Edits to a nanobody designed against a phage integrase SAM-like domain

The target was an N-terminal phage integrase SAM-like domain-containing protein from Bacillota: MTFADFIQLYMKDFEERVKPSTKANKVHPIELKIILFFGKKVLEGIKPTDVHKWQNELKNYRNKNSEGYSETYLRSINNQLTAIFNYAVKYYGLKENPCHKAGTSL

The starting nanobody, numbered sequentially along its chain, was: QVQLQESGGGLVQPGGSLRLSCAASGDTSGILVQGWYRQSPGKQRELVATIIIGGLTHHVYSVKGRFTISRENAKNAWYLQMNSLKPEDTGVYYCHAAESITTDSWGQGTQVTVSS

In silico complex, binder last:
């Protein structure tokens, strides 16, 4: 299954476990950056090098006004990706979390 | 490769409603995220709502409960139902489609004006 297919399962399960306010504040902006990079990739084929490339692309991103993401936001989005893969390991049979060997984005 | 066209903007009184439509053409098969953004006078373009592949939606706090994003995949279209409109909702609304962080498309924008 692709990462996009998995995210549908993750978000359904996550919504059943958390209050709406936590979901609204923590999950959705992070999902856009995650799904846009990993969405078409096969879940079990995602490697630590893919995670590292994703981290670097986010760190180097600039909008039309030359503004990048804050360090707090980059840290939050990296933590969310880690949590998504931990969930896949725990409940959906993924062998290992690729974030564990990719290092920190900051 | 993807072209987007908004419609449905206009002038409305506070408390009124509008429905925005975005029609996509070209090769839409790679789109993972569809959305609506707005730009108020003197401000940066800001996210309003998104819908991702698989149907999960997100609305920013300021519009939650008043605006609803929806999608018709068979028509390559998505919509923004805007209820209980306020003067601060005034701005140019853009539809957006993204295949990746670096590959996305924007519409031309449609004006929404909320005033007495």
């Amino acid at each position: 299954m692709t990462f996009a297919d998995f995210i549908q399962l993750y978000m359904k399960d996550f919504e059943e476990r958390v209050k709406p306010s936590t979901k609204a504040n923590k999950v959705h902006p992070i999902e856009l950056k995650i799904i846009l990079f990993f969405g078409k990739k096969v879940l079990e084929g995602i490697k630590p090098t893919d995670v590292h490339k994703w981290q670097n692309e986010l760190k180097n991103y600039r909008n039309k006004n030359s503004e990048g993401y804050s360090e707090t936001y980059l840290r939050s989005i990296n933590n969310q990706l880690t949590a998504i893969f931990n969930y896949a390991v725990k409940y959906y049979g993924l062998k290992e979390n690729p974030c564990h060997k990719a290092g920190t984005s900051l | 490769q993807v072209q987007l066209q908004e419609s449905g903007g206009g002038l409305v009184q506070p408390g009124g409603s509008l429905r925005l439509s975005c029609a996509a053409s070209g090769d839409t098969s790679g789109i993972l995220v569809q959305g609506w953004y707005r730009q108020s006078p003197g401000k940066q373009r800001e996210l309003v709502a998104t819908i991702i592949i698989g149907g999960l939606t997100h609305h920013v706090y300021s519009v939650k409960g008043r605006f609803t994003i929806s999608r018709e995949n068979a028509k390559n279209a998505w919509y923004l139902q805007m209820n209980s409109l306020k003067p601060e909702d005034t701005g140019v609304y853009y539809c957006h489609a993204a295949e990746s962080i670096t590959t996305d498309s924007w519409g031309q924008g449609t004006q929404v004006t909320v005033s007495s």

All structures and outcomes here were computed, not measured, and may not match real binding.

The first mutant was I101->L in the binder's CDR3, where isoleucine only grazed target K33, L36, F37, W54, E57 and L58. The edit was computed to be favorable. Leucine settled against target K33, L36, F37 and L58, probably because branching farther from the backbone suited this largely hydrophobic patch. This mutant became the template, the best design so far and the basis for subsequent edits.

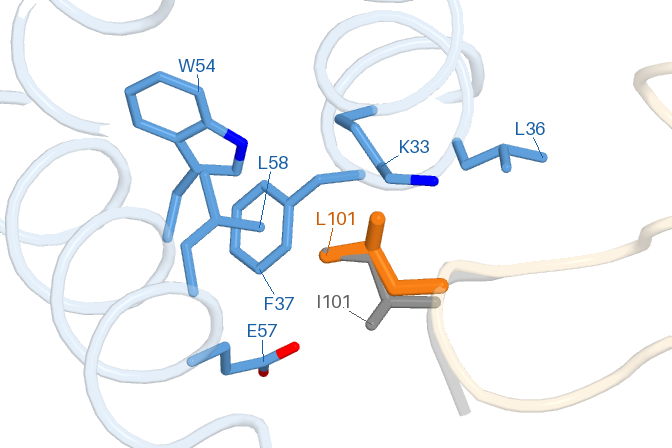
I101->L beside target K33, L36, F37 and L58, with the old side chain gray, the new one orange and target residues blue. Dashes in these pictures mark polar contacts in a single prediction; only those that persist from model to model count as bonds in the text.

G54->A added a methyl group in CDR2, where glycine lightly brushed target Q8. Predicted affinity was lower than the template's. Alanine made firmer contact with Q8, but the binder shifted on the target, suggesting that even a small side chain was hard to accommodate. G54 stayed.

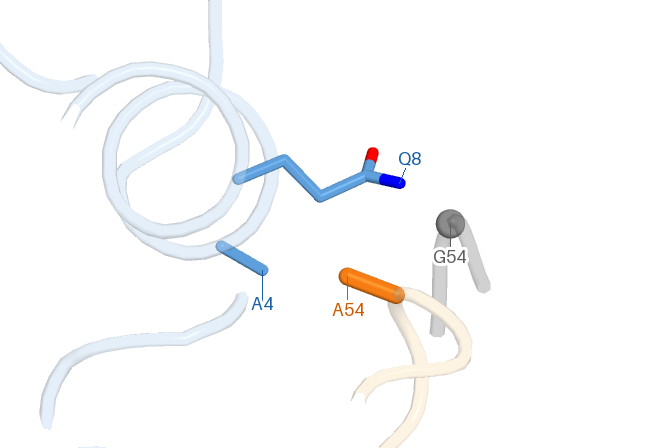
G54->A with target A4 and Q8.

L32->V/L56->Y changed CDR1 and CDR2 together. Binder L32 had rested against target L36 and K40, and L56 against target Q8 and M11. The pair gave a predicted gain and entered the template. V32 kept the old contacts and added target I35, while Y56 lay against target I7, M11 and I30 and formed a backbone hydrogen bond to Q8. Nearby, binder I52 reached target I7, and I53 reached A4 and K40. The backbone hydrogen bond from G30 to target K40 was lost, as was the contact of L101 with target L36. The broad tyrosine ring plausibly covered the helix better, though this mutant could not separate the two edits.

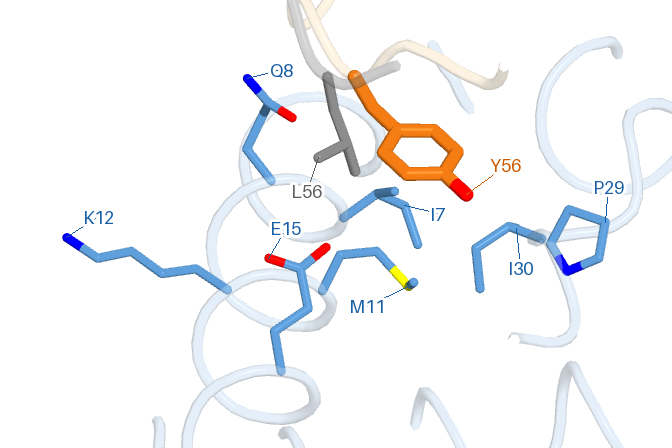
L56->Y among target I7, Q8, M11 and I30.

In CDR3, S100->Y replaced a serine that made only faint contact with target L36. The result was a large predicted loss, and the edit was dropped. The mutant could not be placed reliably on the target. A bulky ring may have crowded the loop next to L101.

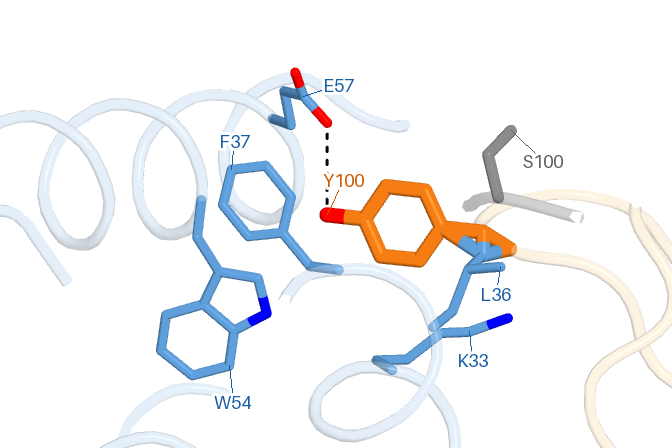
S100->Y near target K33, L36 and F37.

G55->P put proline at a CDR2 glycine that skimmed target Q8. Predicted affinity was far lower, and no dependable binding arrangement emerged. Glycine permits backbone angles that other residues resist, and this turn may have needed them. The template kept G55.

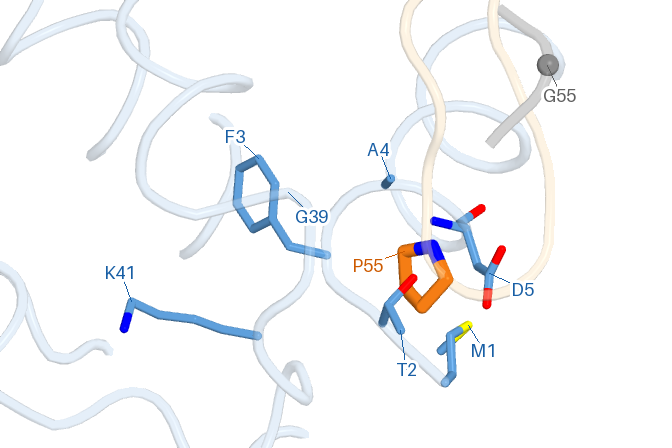
G55->P laid onto the earlier design's pose, with target T2, A4 and D5.

T50->A shortened a CDR2 side chain that sat against target L32. This was computed to be unfavorable and was not kept. Alanine still touched target L32, and L101 regained target L36, but binder I52 lost target I7 and H58 lost target P29. Threonine's branched shape may have helped position the neighboring residues.

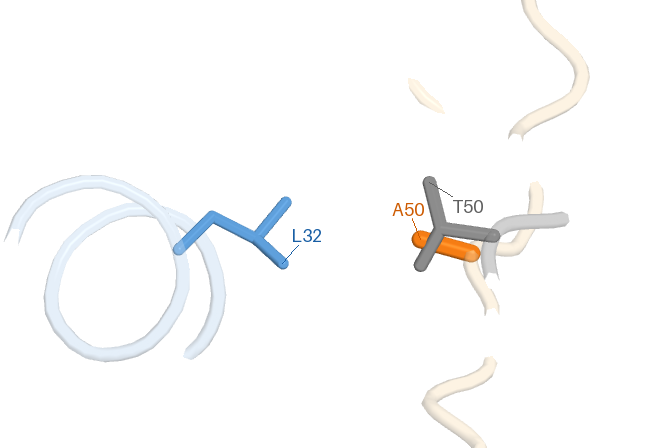
T50->A next to target L32.

T50->P/I52->S altered that same contact with target L32, along with an isoleucine lying against target I7 and I35. A predicted loss followed, leaving the template unchanged. P50 still met target L32, but S52 retained only I35. Binder Y56 picked up target L32 and I35, while in CDR3, A98 lost target L36 and L101 lost F37 and E57. Either proline's backbone constraint or the loss of hydrophobic bulk at 52 could have been responsible.

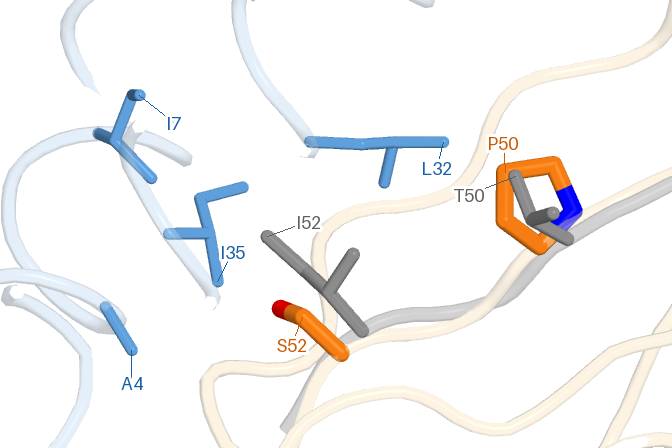
T50->P/I52->S with target I7, L32 and I35.

A98->V enlarged a CDR3 residue resting on target L36. Predicted affinity was lower, so alanine remained. Valine held the same contact while others rearranged. Binder T50 gained a hydrogen bond to target H28, I53 reached G39, and H58 traded P29 for H28, but V32 lost target K40 and I52 lost I7. The extra bulk perhaps nudged the loops without finding new surface of its own.

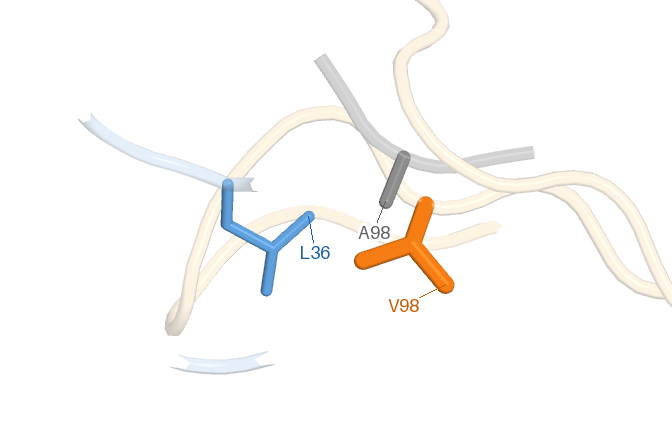
A98->V against target L36.

G30->A modified a CDR1 glycine at the edge of contact with target K40. Predicted affinity was essentially unchanged. Alanine was just as loosely associated with K40, and although L101 recovered target L36, the edit was not carried forward.

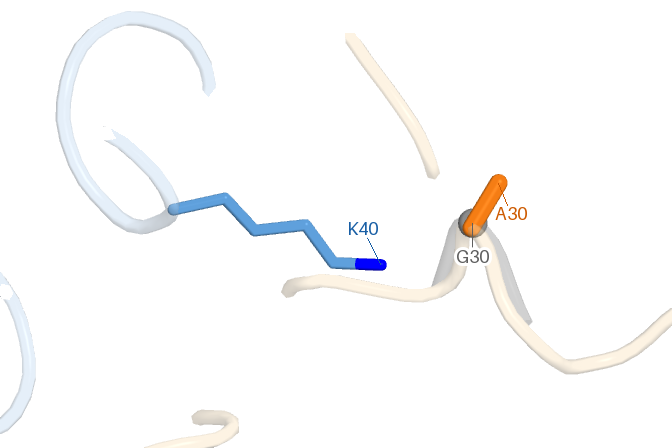
G30->A near target K40.

G30->S placed a small polar side chain at the same glycine beside target K40. This brought a predicted gain, and the mutant became the template. Serine itself still only grazed K40. Farther away, binder T50 formed a hydrogen bond to target H28 and Y56 gained contact with Q8 and K12, while I52 lost I7 and H58 lost P29. Since alanine had been neutral, the hydroxyl may have influenced the loop's shape, but the local contacts did not explain the gain.

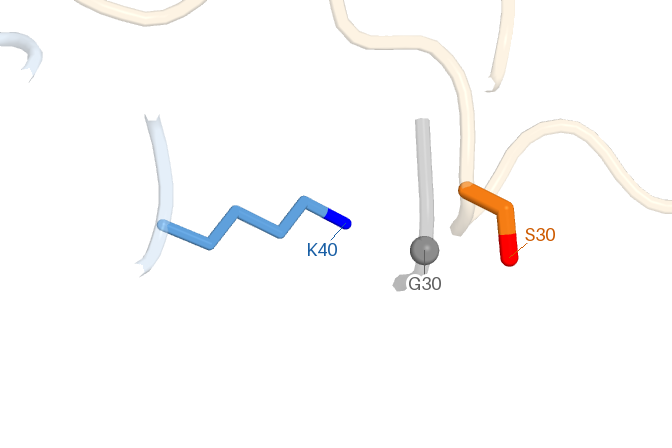
G30->S near target K40.

I52->T introduced a smaller, more polar residue where isoleucine now lay against target Q8 and I35. The edit was computed to be unfavorable and was set aside. Threonine kept only I35, and binder Y56 lost its backbone hydrogen bond to Q8 and its contact with K12. Together with the earlier serine mutant, this suggested that hydrophobic bulk at 52 helped seat CDR2.

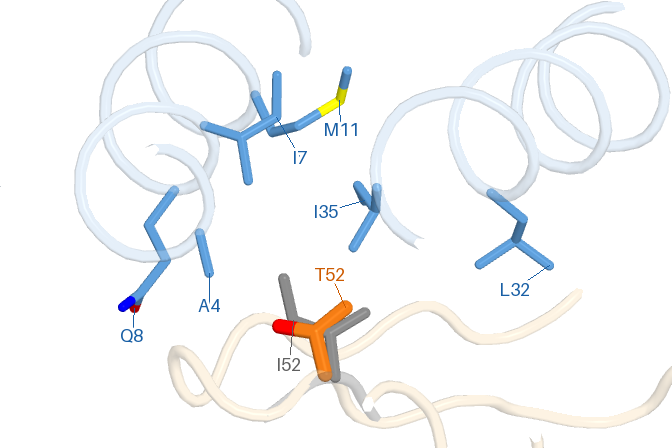
I52->T with target I7, Q8 and I35.

E99->Y/T102->S changed two CDR3 residues that made glancing contact with target L36 and Y61, respectively. There was neither a predicted gain nor a loss, and the template stood. Y99 remained marginal and S102 had no lasting contact, so both positions seemed peripheral. The backbone hydrogen bond to target K40 moved from binder S29 to S30, and the binder's own Y61 reached target T22.

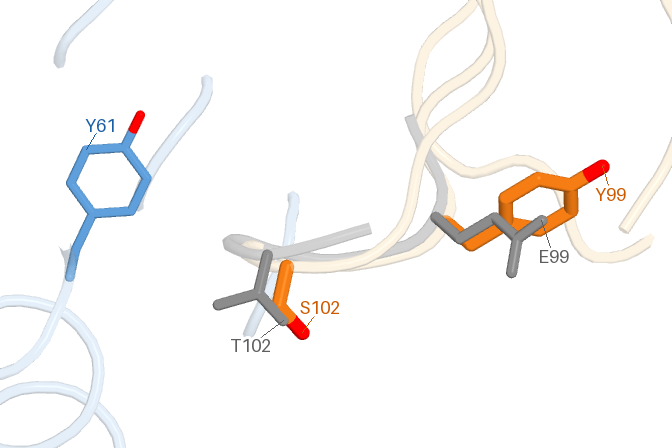
E99->Y/T102->S with target Y61.

G54->Y put an aromatic ring on a glycine whose backbone now formed a hydrogen bond to target Q8. Predicted affinity was much lower, and the mutant had no trustworthy placement. As with alanine, the likely difficulty was fitting a side chain into a turn so close to the target helix. Glycine was retained.

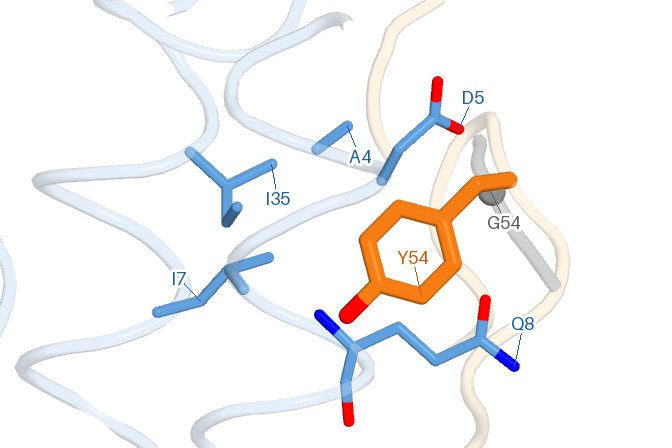
G54->Y among target A4, D5, I7 and Q8.

V32->L restored the original CDR1 residue, replacing a valine that touched target I35 and L36. The edit was computed to be neutral, and valine stayed. Leucine contacted L36 and K40, and the backbone hydrogen bond to K40 again passed from S29 to S30. Binder H58 gained target K23, while I53 lost K40 and Y56 lost E15. The tie suggested that L56->Y had supplied most of the earlier paired gain, although the template had since acquired S30.

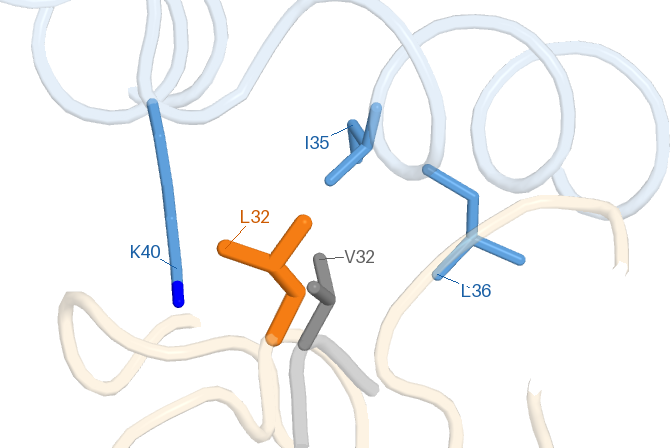
V32->L with target I35, L36 and K40.

G55->T/T57->N changed the CDR2 glycine that brushed target Q8 and a threonine with no persistent target contact. The pair was computed to be strongly unfavorable and was discarded. The binder moved, with T55 forming hydrogen bonds to target D5, N57 grazing Q8 and H59 resting against it. The hydrogen bonds from S29 to target K40 and from T50 to H28 disappeared, along with the contact between I53 and K40. This fit a need for glycine at 55, though N57 could also have contributed.

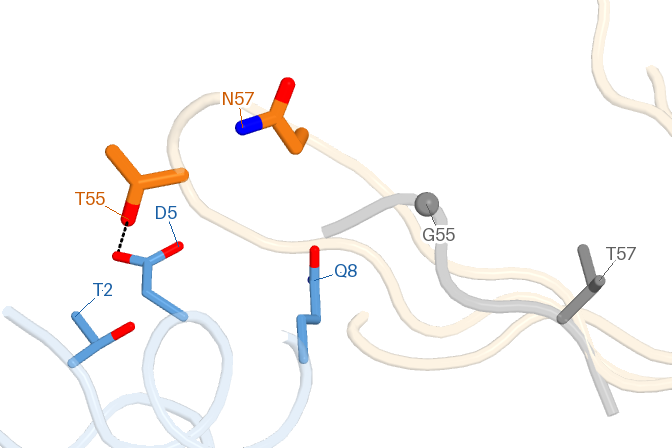
G55->T/T57->N with the old binder laid onto the new pose, beside target T2, D5 and Q8.

D104->S removed a negative charge from a CDR3 position that did not consistently reach the target. Predicted affinity stayed about level. Serine also remained out of contact, which probably explained the indifference, and the template kept D104.

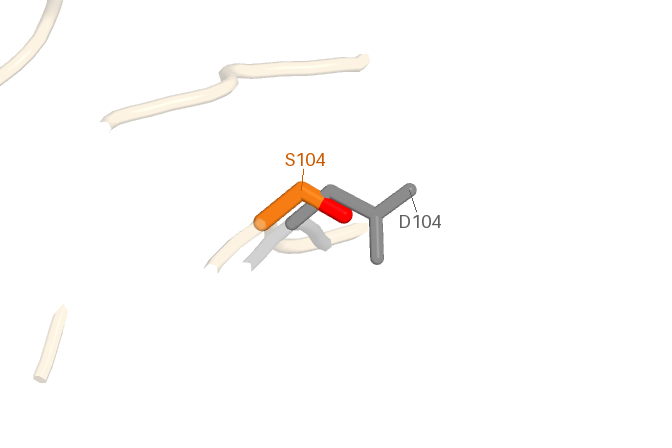
D104->S, with no target residue close enough to be drawn.

T50->N exchanged one polar side chain for another where threonine formed a hydrogen bond to target H28. It produced a large predicted loss and was not adopted. Asparagine lacked that bond and only skimmed target L32, while binder Y56 lost contact with Q8, K12 and E15. Considering alanine and proline as well, the site seemed to suit threonine's combination of a compact branch and a hydroxyl.

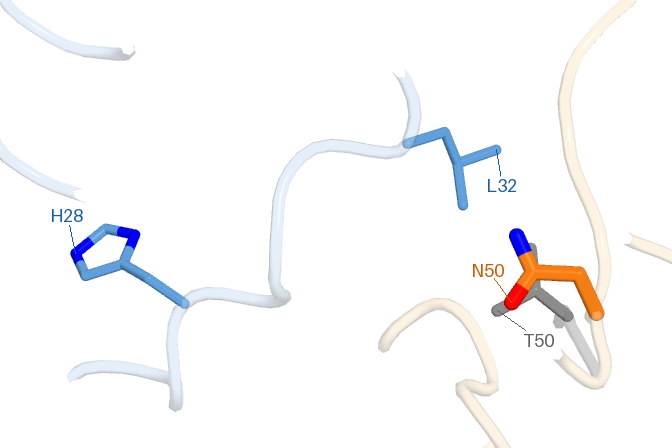
T50->N with target H28 and L32.

The best design carried G30->S/L32->V/L56->Y/I101->L, with a confidently modelled interface and far higher predicted affinity than the start. Its sequence was: QVQLQESGGGLVQPGGSLRLSCAASGDTSSIVVQGWYRQSPGKQRELVATIIIGGYTHHVYSVKGRFTISRENAKNAWYLQMNSLKPEDTGVYYCHAAESLTTDSWGQGTQVTVSS

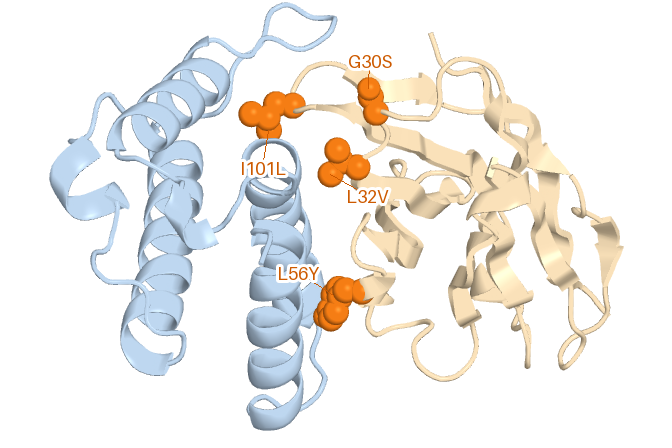
The whole final complex, with the target pale blue, the binder pale orange and side chains that differ from the start as orange spheres.

On this target, the predictions favored hydrophobic coverage of the patch around L32, I35, L36 and F37. The binder supplied it with valine or leucine at 32, V33, a small alanine at 98, and leucine at 101, which also reached target K33, E57 and L58. Along the target's first helix, they favored tyrosine at binder position 56, spanning Q8, M11, K12 and E15 with hydrogen bonds to Q8 and E15. It was supported by isoleucine at 52 and glycines at 54 and 55, with I53 against target A4 and K40.

Threonine was preferred at binder position 50, facing target H28, and serine at 30, beside the backbone hydrogen bond from S29 to target K40. Binder H58, V60 and Y61 completed the modelled interface around target P20, S21, A24, N25 and H28, but were never edited. The edits tried at 99, 102 and 104 mattered little. The predictions argued against replacing T50 or the CDR2 glycines, making 52 smaller and polar, or adding bulk at 98 or 100.